# Designing a minibinder against an Asp23/Gls24 family protein

A methionine on one of the target's helices offers its long, flexible, nonpolar side chain to a binder, close to an exposed strand. The target is an Asp23/Gls24 family envelope stress response protein from Bacillota, and the sequence may be one domain of it. All structures and binding effects here are computational predictions, not measurements.

Target sequence: MIIKKTTALGDIAVNESVIAKAIIKSALEAGDRIFPATEKGKIIGTYKKIGTGDLSGHFEFEETGNKYKIVFYTVIIFGSSIKSVTETVLDELQNKMQTMFPEYGGELILKIVGVKSKNVAERNIEVKREYEPAG

Starting binder, 81 residues: GPEEFDADDYIELIKAFEELKNDPKKLSKFLLKFAKRFGMRIVEDGGKVKLIAPSGEVIIVLTDKSLVKKFLKVYKEYENQ

Predicted complex (target, then binder):
């Protein structure tokens, strides 16, 4: 749920909204090619316009030991390179997470639940990235 | 508020704790500016200091006795301005 960063001087709480913002900011790197979605494939809006509240309940965050897991759902525009879009988003999200939590390993799961042209066509594609702690 | 509080702000906060760990006066000043920027409430409780978001969520807890003492002195000076 929430990661507590404990230091010798005190504790810093990293809440769900910080993770939601990291997802939004990272997805913006892919521009208009990717849309925030529910697990069932409903587009929530555009990453340019939504806030962390709009994403609440539509991504998953877990922390176990020194590893976190993020699952989020997207719809990708028809004709886009899945590889290019997902690498762009996951590279940025991994970088943000590793900067905040270099001591944690991570598992980032980007689920493509649809492809959009005029209407959304259902998909079930999972792109997973796993990595060891950076420091 | 914390809804405007993004990953870069958390990174800044974490780095401040690490980089200013031996300078409690500078860290205290940073934390007061940070709290003001995000509308945080400052509460002393049981020898600790809590910085609480407008939502009521506790974001920062200062637990080091030396830092708590210095923070409260700097905070009092800040309030008297």
């Amino acid at each position: 749920m929430i990661i507590k960063k404990t230091t010798a001087l005190g504790d810093i709480a990293v809440n769900e909204s910080v993770i939601a913002k990291a997802i939004i900011k990272s997805a913006l790197e892919a521009g208009d090619r990717i849309f925030p979605a529910t697990e069932k494939g409903k587009i929530i809006g555009t990453y340019k316009k939504i806030g962390t509240g709009d994403l609440s309940g539509h991504f998953e965050f877990e922390e176990t030991g020194n590893k976190y897991k993020i699952v989020f759902y997207t719809v990708i525009i028809f004709g886009s390179s899945i590889k290019s879009v997902t690498e762009t988003v996951l590279d940025e999200l991994q970088n943000k997470m590793q900067t905040m939590f270099p001591e944690y390993g991570g598992e980032l799961i980007l689920k493509i639940v649809g492809v959009k042209s005029k209407n959304v066509a259902e998909r079930n594609i999972e792109v997973k990235r796993e990595y060891e702690p950076a420091g | 508020g914390p809804e405007e509080f993004d990953a870069d702000d958390y990174i800044e906060l974490i780095k401040a704790f690490e980089e200013l760990k031996n300078d409690p006066k500078k860290l205290s000043k940073f934390l007061l500016k940070f709290a003001k920027r995000f509308g945080m409430r400052i509460v002393e409780d049981g020898g600790k200091v809590k910085l609480i978001a407008p939502s009521g969520e506790v974001i920062i807890v200062l637990t080091d006795k030396s830092l708590v003492k210095k923070f409260l002195k700097v905070y009092k000076e800040y309030e008297n301005q």

That methionine is Met100. The binder's first helix lies against it and the target's Ile12, while the binder's third strand and the following loop form backbone hydrogen bonds with the target's Ala13, Asp11 and Leu9. Each design makes its swaps in the parent sequence, the best binder so far, and is compared with it.

## E57Q

What happens when the binder's loop residue Glu57 loses its charge through E57Q? The design ranks about level, and the parent sequence stays. Glutamine keeps the hydrogen bond to the target's Asn15 and adds contact with Ile2. That bond apparently needs no charge.

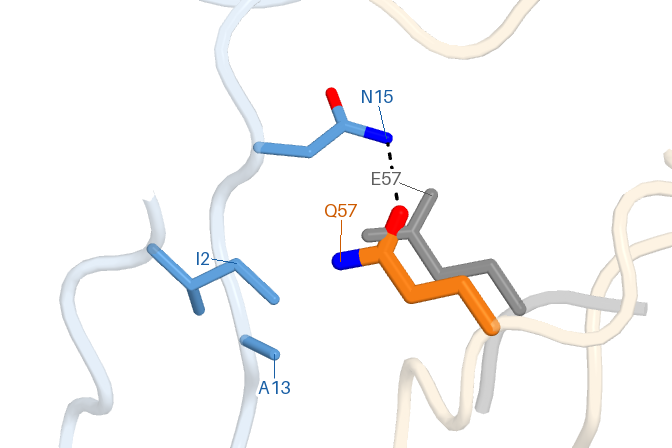
E57Q beside target Ile2, Ala13 and Asn15, with the old side chain gray, the new one orange and target residues blue. Dashes in these pictures mark polar contacts in a single prediction; only those that persist from model to model count as bonds in the text.

## I60Y and L62V

How does the binder's third strand take I60Y with L62V? The design ranks lower. Ile60 only grazes the target's Asp11, and Leu62 its Leu9 and Gly10. After the swaps, no reliable bound arrangement emerges, so neither new contacts nor individual effects can be assigned.

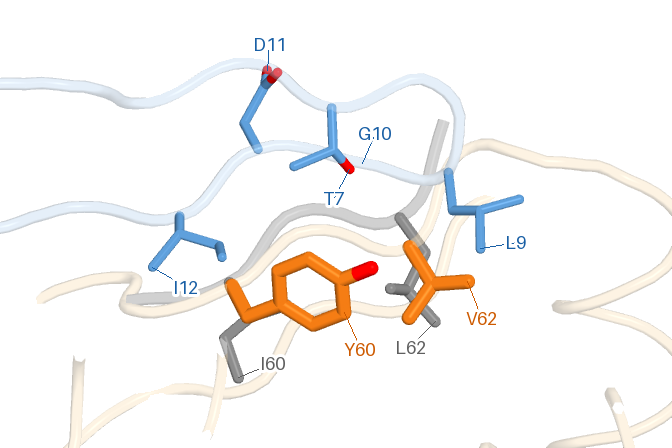
I60Y and L62V with target Leu9, Gly10, Asp11 and Ile12.

## I14R

What does I14R do in the binder's first helix? It is predicted to improve binding and joins the parent sequence. Isoleucine rests against the target's Lys5. Arginine keeps that contact, forms a salt bridge with Glu103 and donates a hydrogen bond to the Met100 backbone. These gains seem to outweigh having a positive charge near Lys5.

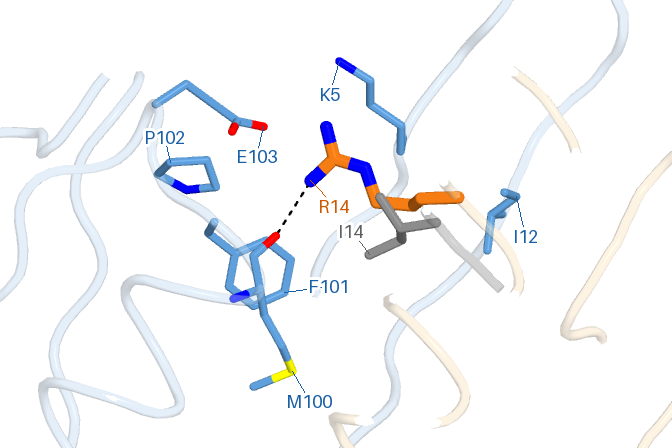
I14R with target Lys5, Met100 and Glu103.

## I60D

Where does I60D, in the binder's third strand, leave the design? It comes out far behind in the prediction. Ile60 only brushes the target's Asp11, and with aspartate the complex cannot be modelled reliably. Aspartate may repel Asp11, and it generally favors strands less than isoleucine does.

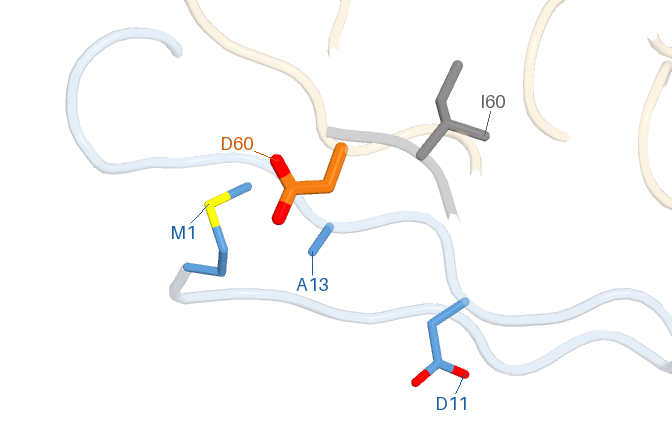
I60D with target Met1, Asp11 and Ala13.

## E4K

How does the charge reversal E4K fare in the binder's opening loop? It is predicted to impair binding. Glu4 forms a salt bridge with the target's Lys21, whereas lysine merely skims Thr52. The bridge from binder Asp6 to target Lys25 also disappears, suggesting that this lysine pair prefers an acidic loop.

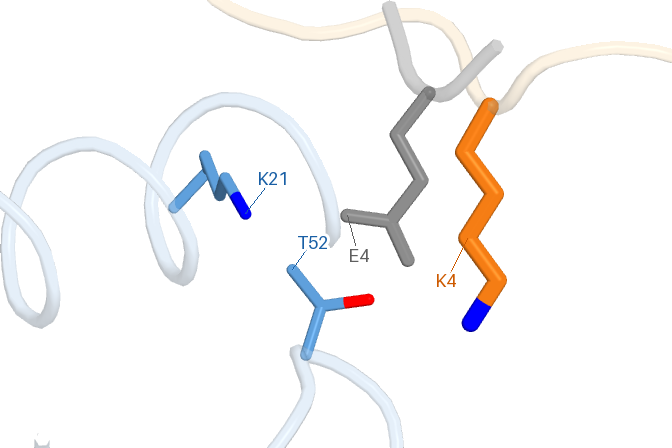
E4K with target Lys21 and Thr52.

## A7L and Y10N

What follows from A7L and Y10N in the binder's first helix? The design ranks far lower. Leucine extends alanine's Met100 contact to the target's Val18, Ala22 and Lys96. Asparagine retains Met100 but gives up tyrosine's contacts with Ile12, Val14 and Phe101. Losing the ring is a plausible cause, though crowding by leucine could also contribute.

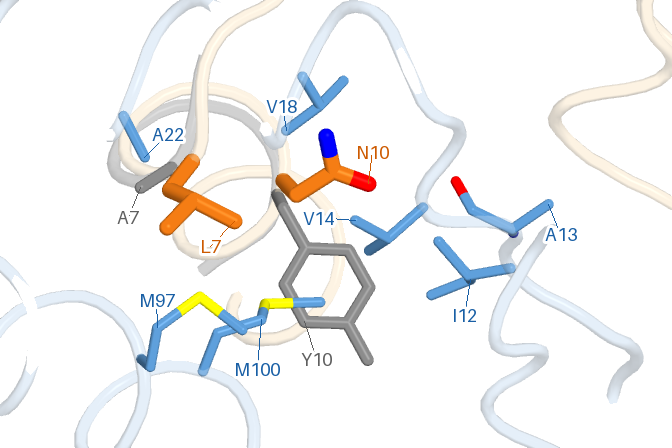
A7L and Y10N with target Ile12, Val14, Val18, Ala22 and Met100.

## Y10F and E57Y

How do Y10F in the binder's first helix and E57Y in its loop perform together? They come out ahead in the prediction, and both enter the parent sequence. Phe10 keeps tyrosine's contacts with the target's Ile12, Val14, Met100 and Phe101, a nonpolar patch that may suit a ring without a hydroxyl. Where Glu57 engages Asn15, Tyr57 also reaches Ile2 and hydrogen-bonds to the backbone of Ala13, Val14 and Asn15. Either swap could account for the gain.

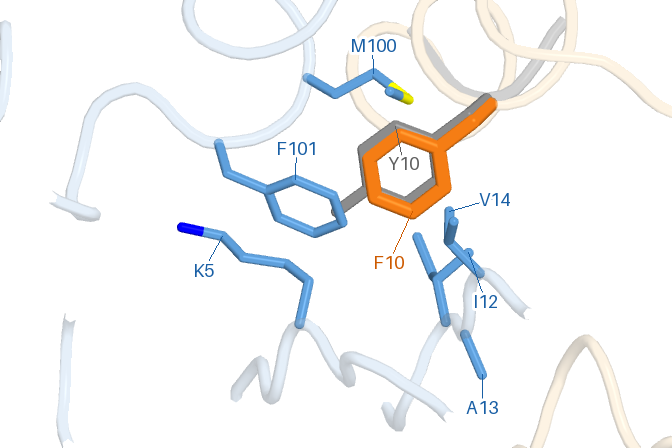
Y10F with target Ile12, Val14, Met100 and Phe101.

## Y57D

What if Y57D puts a short acid at that same loop position? The design ranks higher and becomes the parent sequence. Aspartate gives up tyrosine's backbone bonds to the target's Ala13 and Val14, but still touches Ile2 and hydrogen-bonds to Asn15. Elsewhere, binder Phe10 gains contact with target Ala13, Arg14 with Ile12, and Ile59 with Asn15. The smaller residue may let its neighbors settle closer.

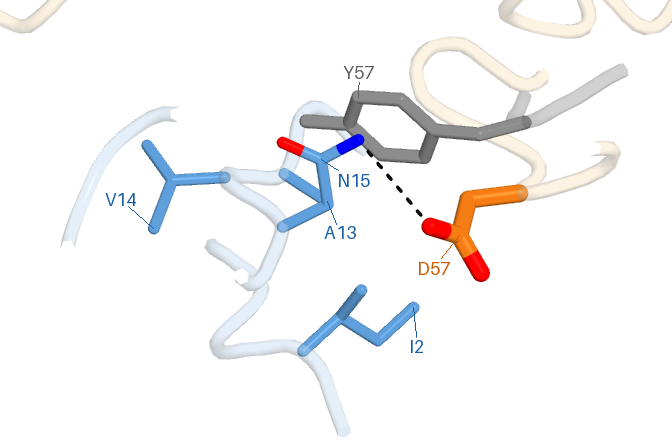
Y57D with target Ile2, Ala13, Val14 and Asn15.

## S55N

What is the effect of S55N, nearby in the binder's loop? The design falls far behind in the prediction. Serine and asparagine both make only glancing contact with the target's Asn15, so the contacts do not explain the drop.

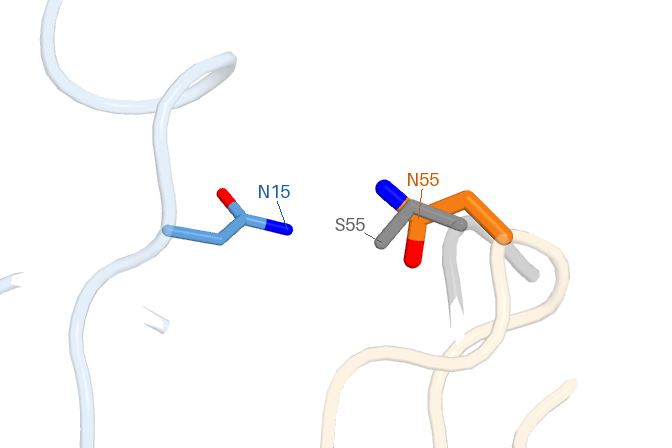
S55N with target Asn15.

## D6E

Does lengthening an acid in the binder's opening loop with D6E matter? It is predicted to improve binding and is carried forward. Both acids lie against the target's Lys21 and form a salt bridge with Lys25. The extra methylene may ease that geometry, but the contacts themselves show no reason for the gain.

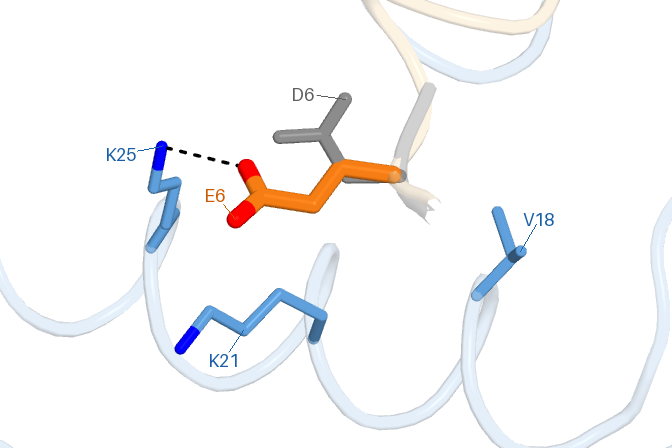
D6E with target Val18, Lys21 and Lys25.

## A7W and L62V

What comes of A7W in the binder's first helix with L62V in its third strand? The design ranks far lower. Alanine touches the target's Met100, while tryptophan also reaches Val18, Ala22, Lys96 and Met97. Val62, like leucine, stays peripheral near target Leu9.

The surrounding contacts shift: binder Phe10 trades target Ile12 for Val18, Phe17 gains Thr7, Phe5 loses Val18, and Glu4 loses its hydrogen bond to Thr52. The large ring may displace the helix, although its effect cannot be separated from that of L62V.

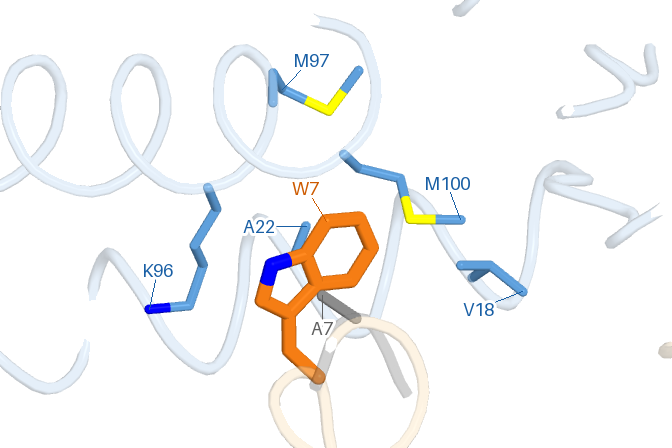
A7W with target Val18, Ala22, Lys96, Met97 and Met100.

## K21R and I59V

How do K21R, in a binder loop, and I59V, in the third strand, compare with the parent sequence? Together they are predicted to impair binding. Either basic residue at binder position 21 only grazes the target's Leu9. Val59 preserves the backbone bond to target Ala13 but loses isoleucine's contact with Asn15, a possible cost that this pairing does not isolate.

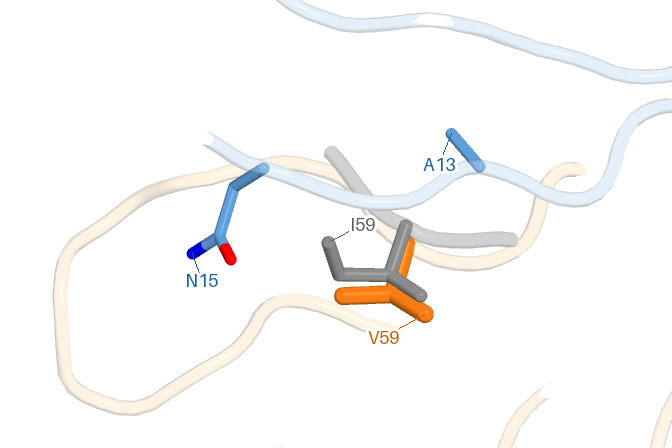
I59V with target Ala13 and Asn15.

## I60V

What does trimming the binder's third strand with I60V do? The ranking is essentially unchanged, and Ile60 stays. Isoleucine now rests on the target's Ile12, while valine only brushes Ile12 and Asp11. Given the aspartate result, a branched, nonpolar, strand-favoring residue may matter more here than that particular contact.

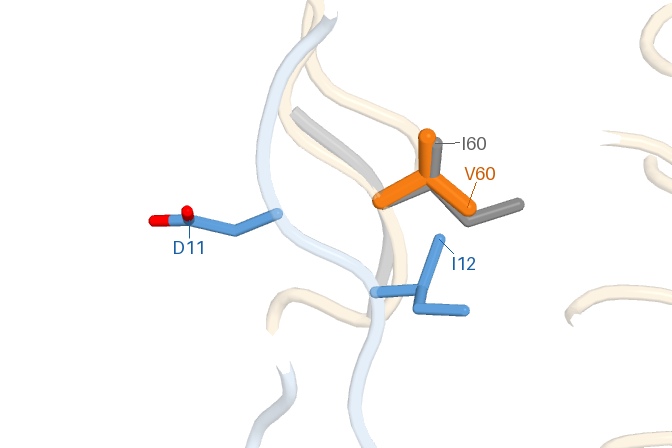
I60V with target Asp11 and Ile12.

## L27V

How does L27V play out in the binder's second helix? It comes out far behind in the prediction. Leucine scarcely reaches the target's Leu9, yet both the new valine and binder Lys21 make fuller contact with it. Those gains do not explain the outcome. Valine, shorter and less suited to helices, may disturb the binder's own fold.

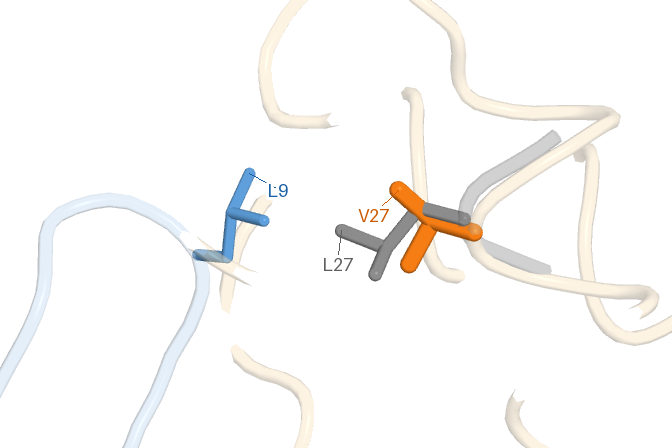
L27V with target Leu9.

## F10Y and F17Y

What happens when F10Y and F17Y add hydroxyls to the binder's first helix? The design ranks far lower. Tyr10 loses the target's Ala13 but keeps the other contacts of Phe10, and Tyr17 meets Leu9 and Ile12 as Phe17 does. Binder Arg14 also loses target Ile12, Asp57 loses Ile2, and Glu4 loses its bond to Thr52. Hydroxyls may be costly against these nonpolar surfaces, though neither swap is tested alone.

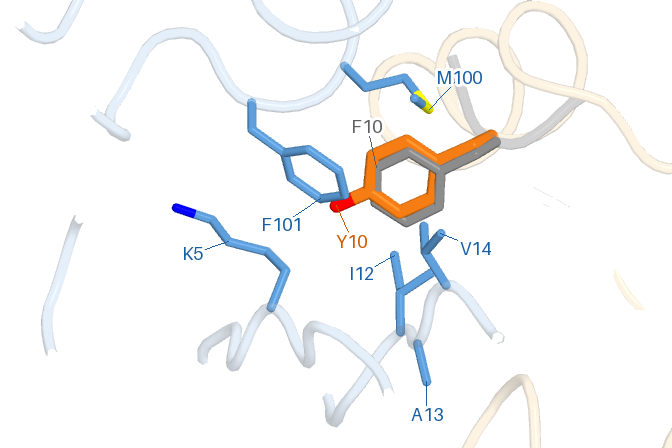
F10Y with target Ile12, Ala13, Val14, Met100 and Phe101.

## F10S and V58P

What results from F10S in the binder's first helix with V58P just before its third strand? The pair is predicted to impair binding greatly. Phenylalanine spans the target's Ile12, Ala13, Val14, Met100 and Phe101, whereas serine only skims Val14 and Met100. Val58 lightly touches target Ile2 and Ala13, and proline just Ala13. Emptying the nonpolar patch probably hurts, and proline may also distort the start of the strand.

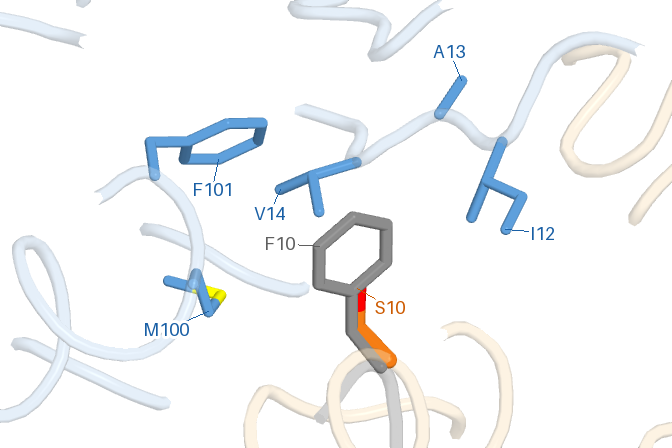
F10S with target Ile12, Ala13, Val14, Met100 and Phe101.

## What the target wants from a binder

The best design carries D6E, Y10F, I14R and E57D. It ranks far higher than the starting binder, and its interface is predicted with confidence.

Final binder: GPEEFEADDFIELRKAFEELKNDPKKLSKFLLKFAKRFGMRIVEDGGKVKLIAPSGDVIIVLTDKSLVKKFLKVYKEYENQ

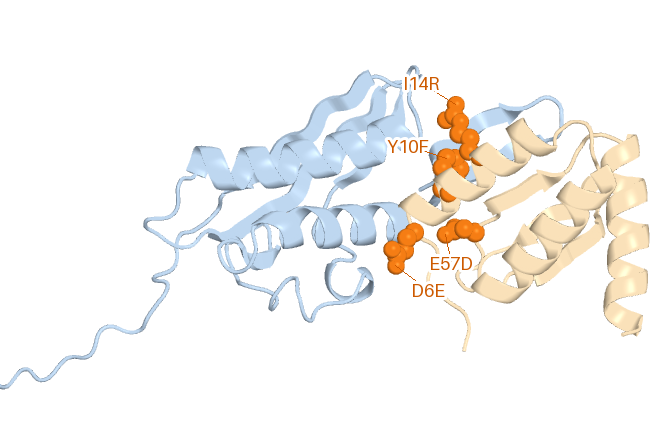
The final complex, with the target pale blue, the binder pale orange and side chains that differ from the start as orange spheres.

The predictions favor a nonpolar helix face, with binder Phe10 over the target's Ile12, Val14, Met100 and Phe101, Ala7 and Ile11 against Met100, and Phe17 against Leu9 and Ile12. Alongside it, binder residues 59, 61, 63 and 64 pair with the target's backbone, with isoleucine or valine at position 60.

Around this core, they favor acids at binder positions 4 and 6 facing target Lys21 and Lys25, and arginine at 14 reaching Glu103 and the Met100 backbone. At binder position 57, a hydrogen-bond partner for target Asn15 fits, with aspartate ahead of tyrosine.

The single swaps predicted to be worth avoiding are lysine at binder position 4, valine at 27, asparagine at 55 and aspartate at 60. Bulk at 7, small polar residues at 10 and tyrosines at both 10 and 17 also look unfavorable, though that evidence comes only from paired swaps.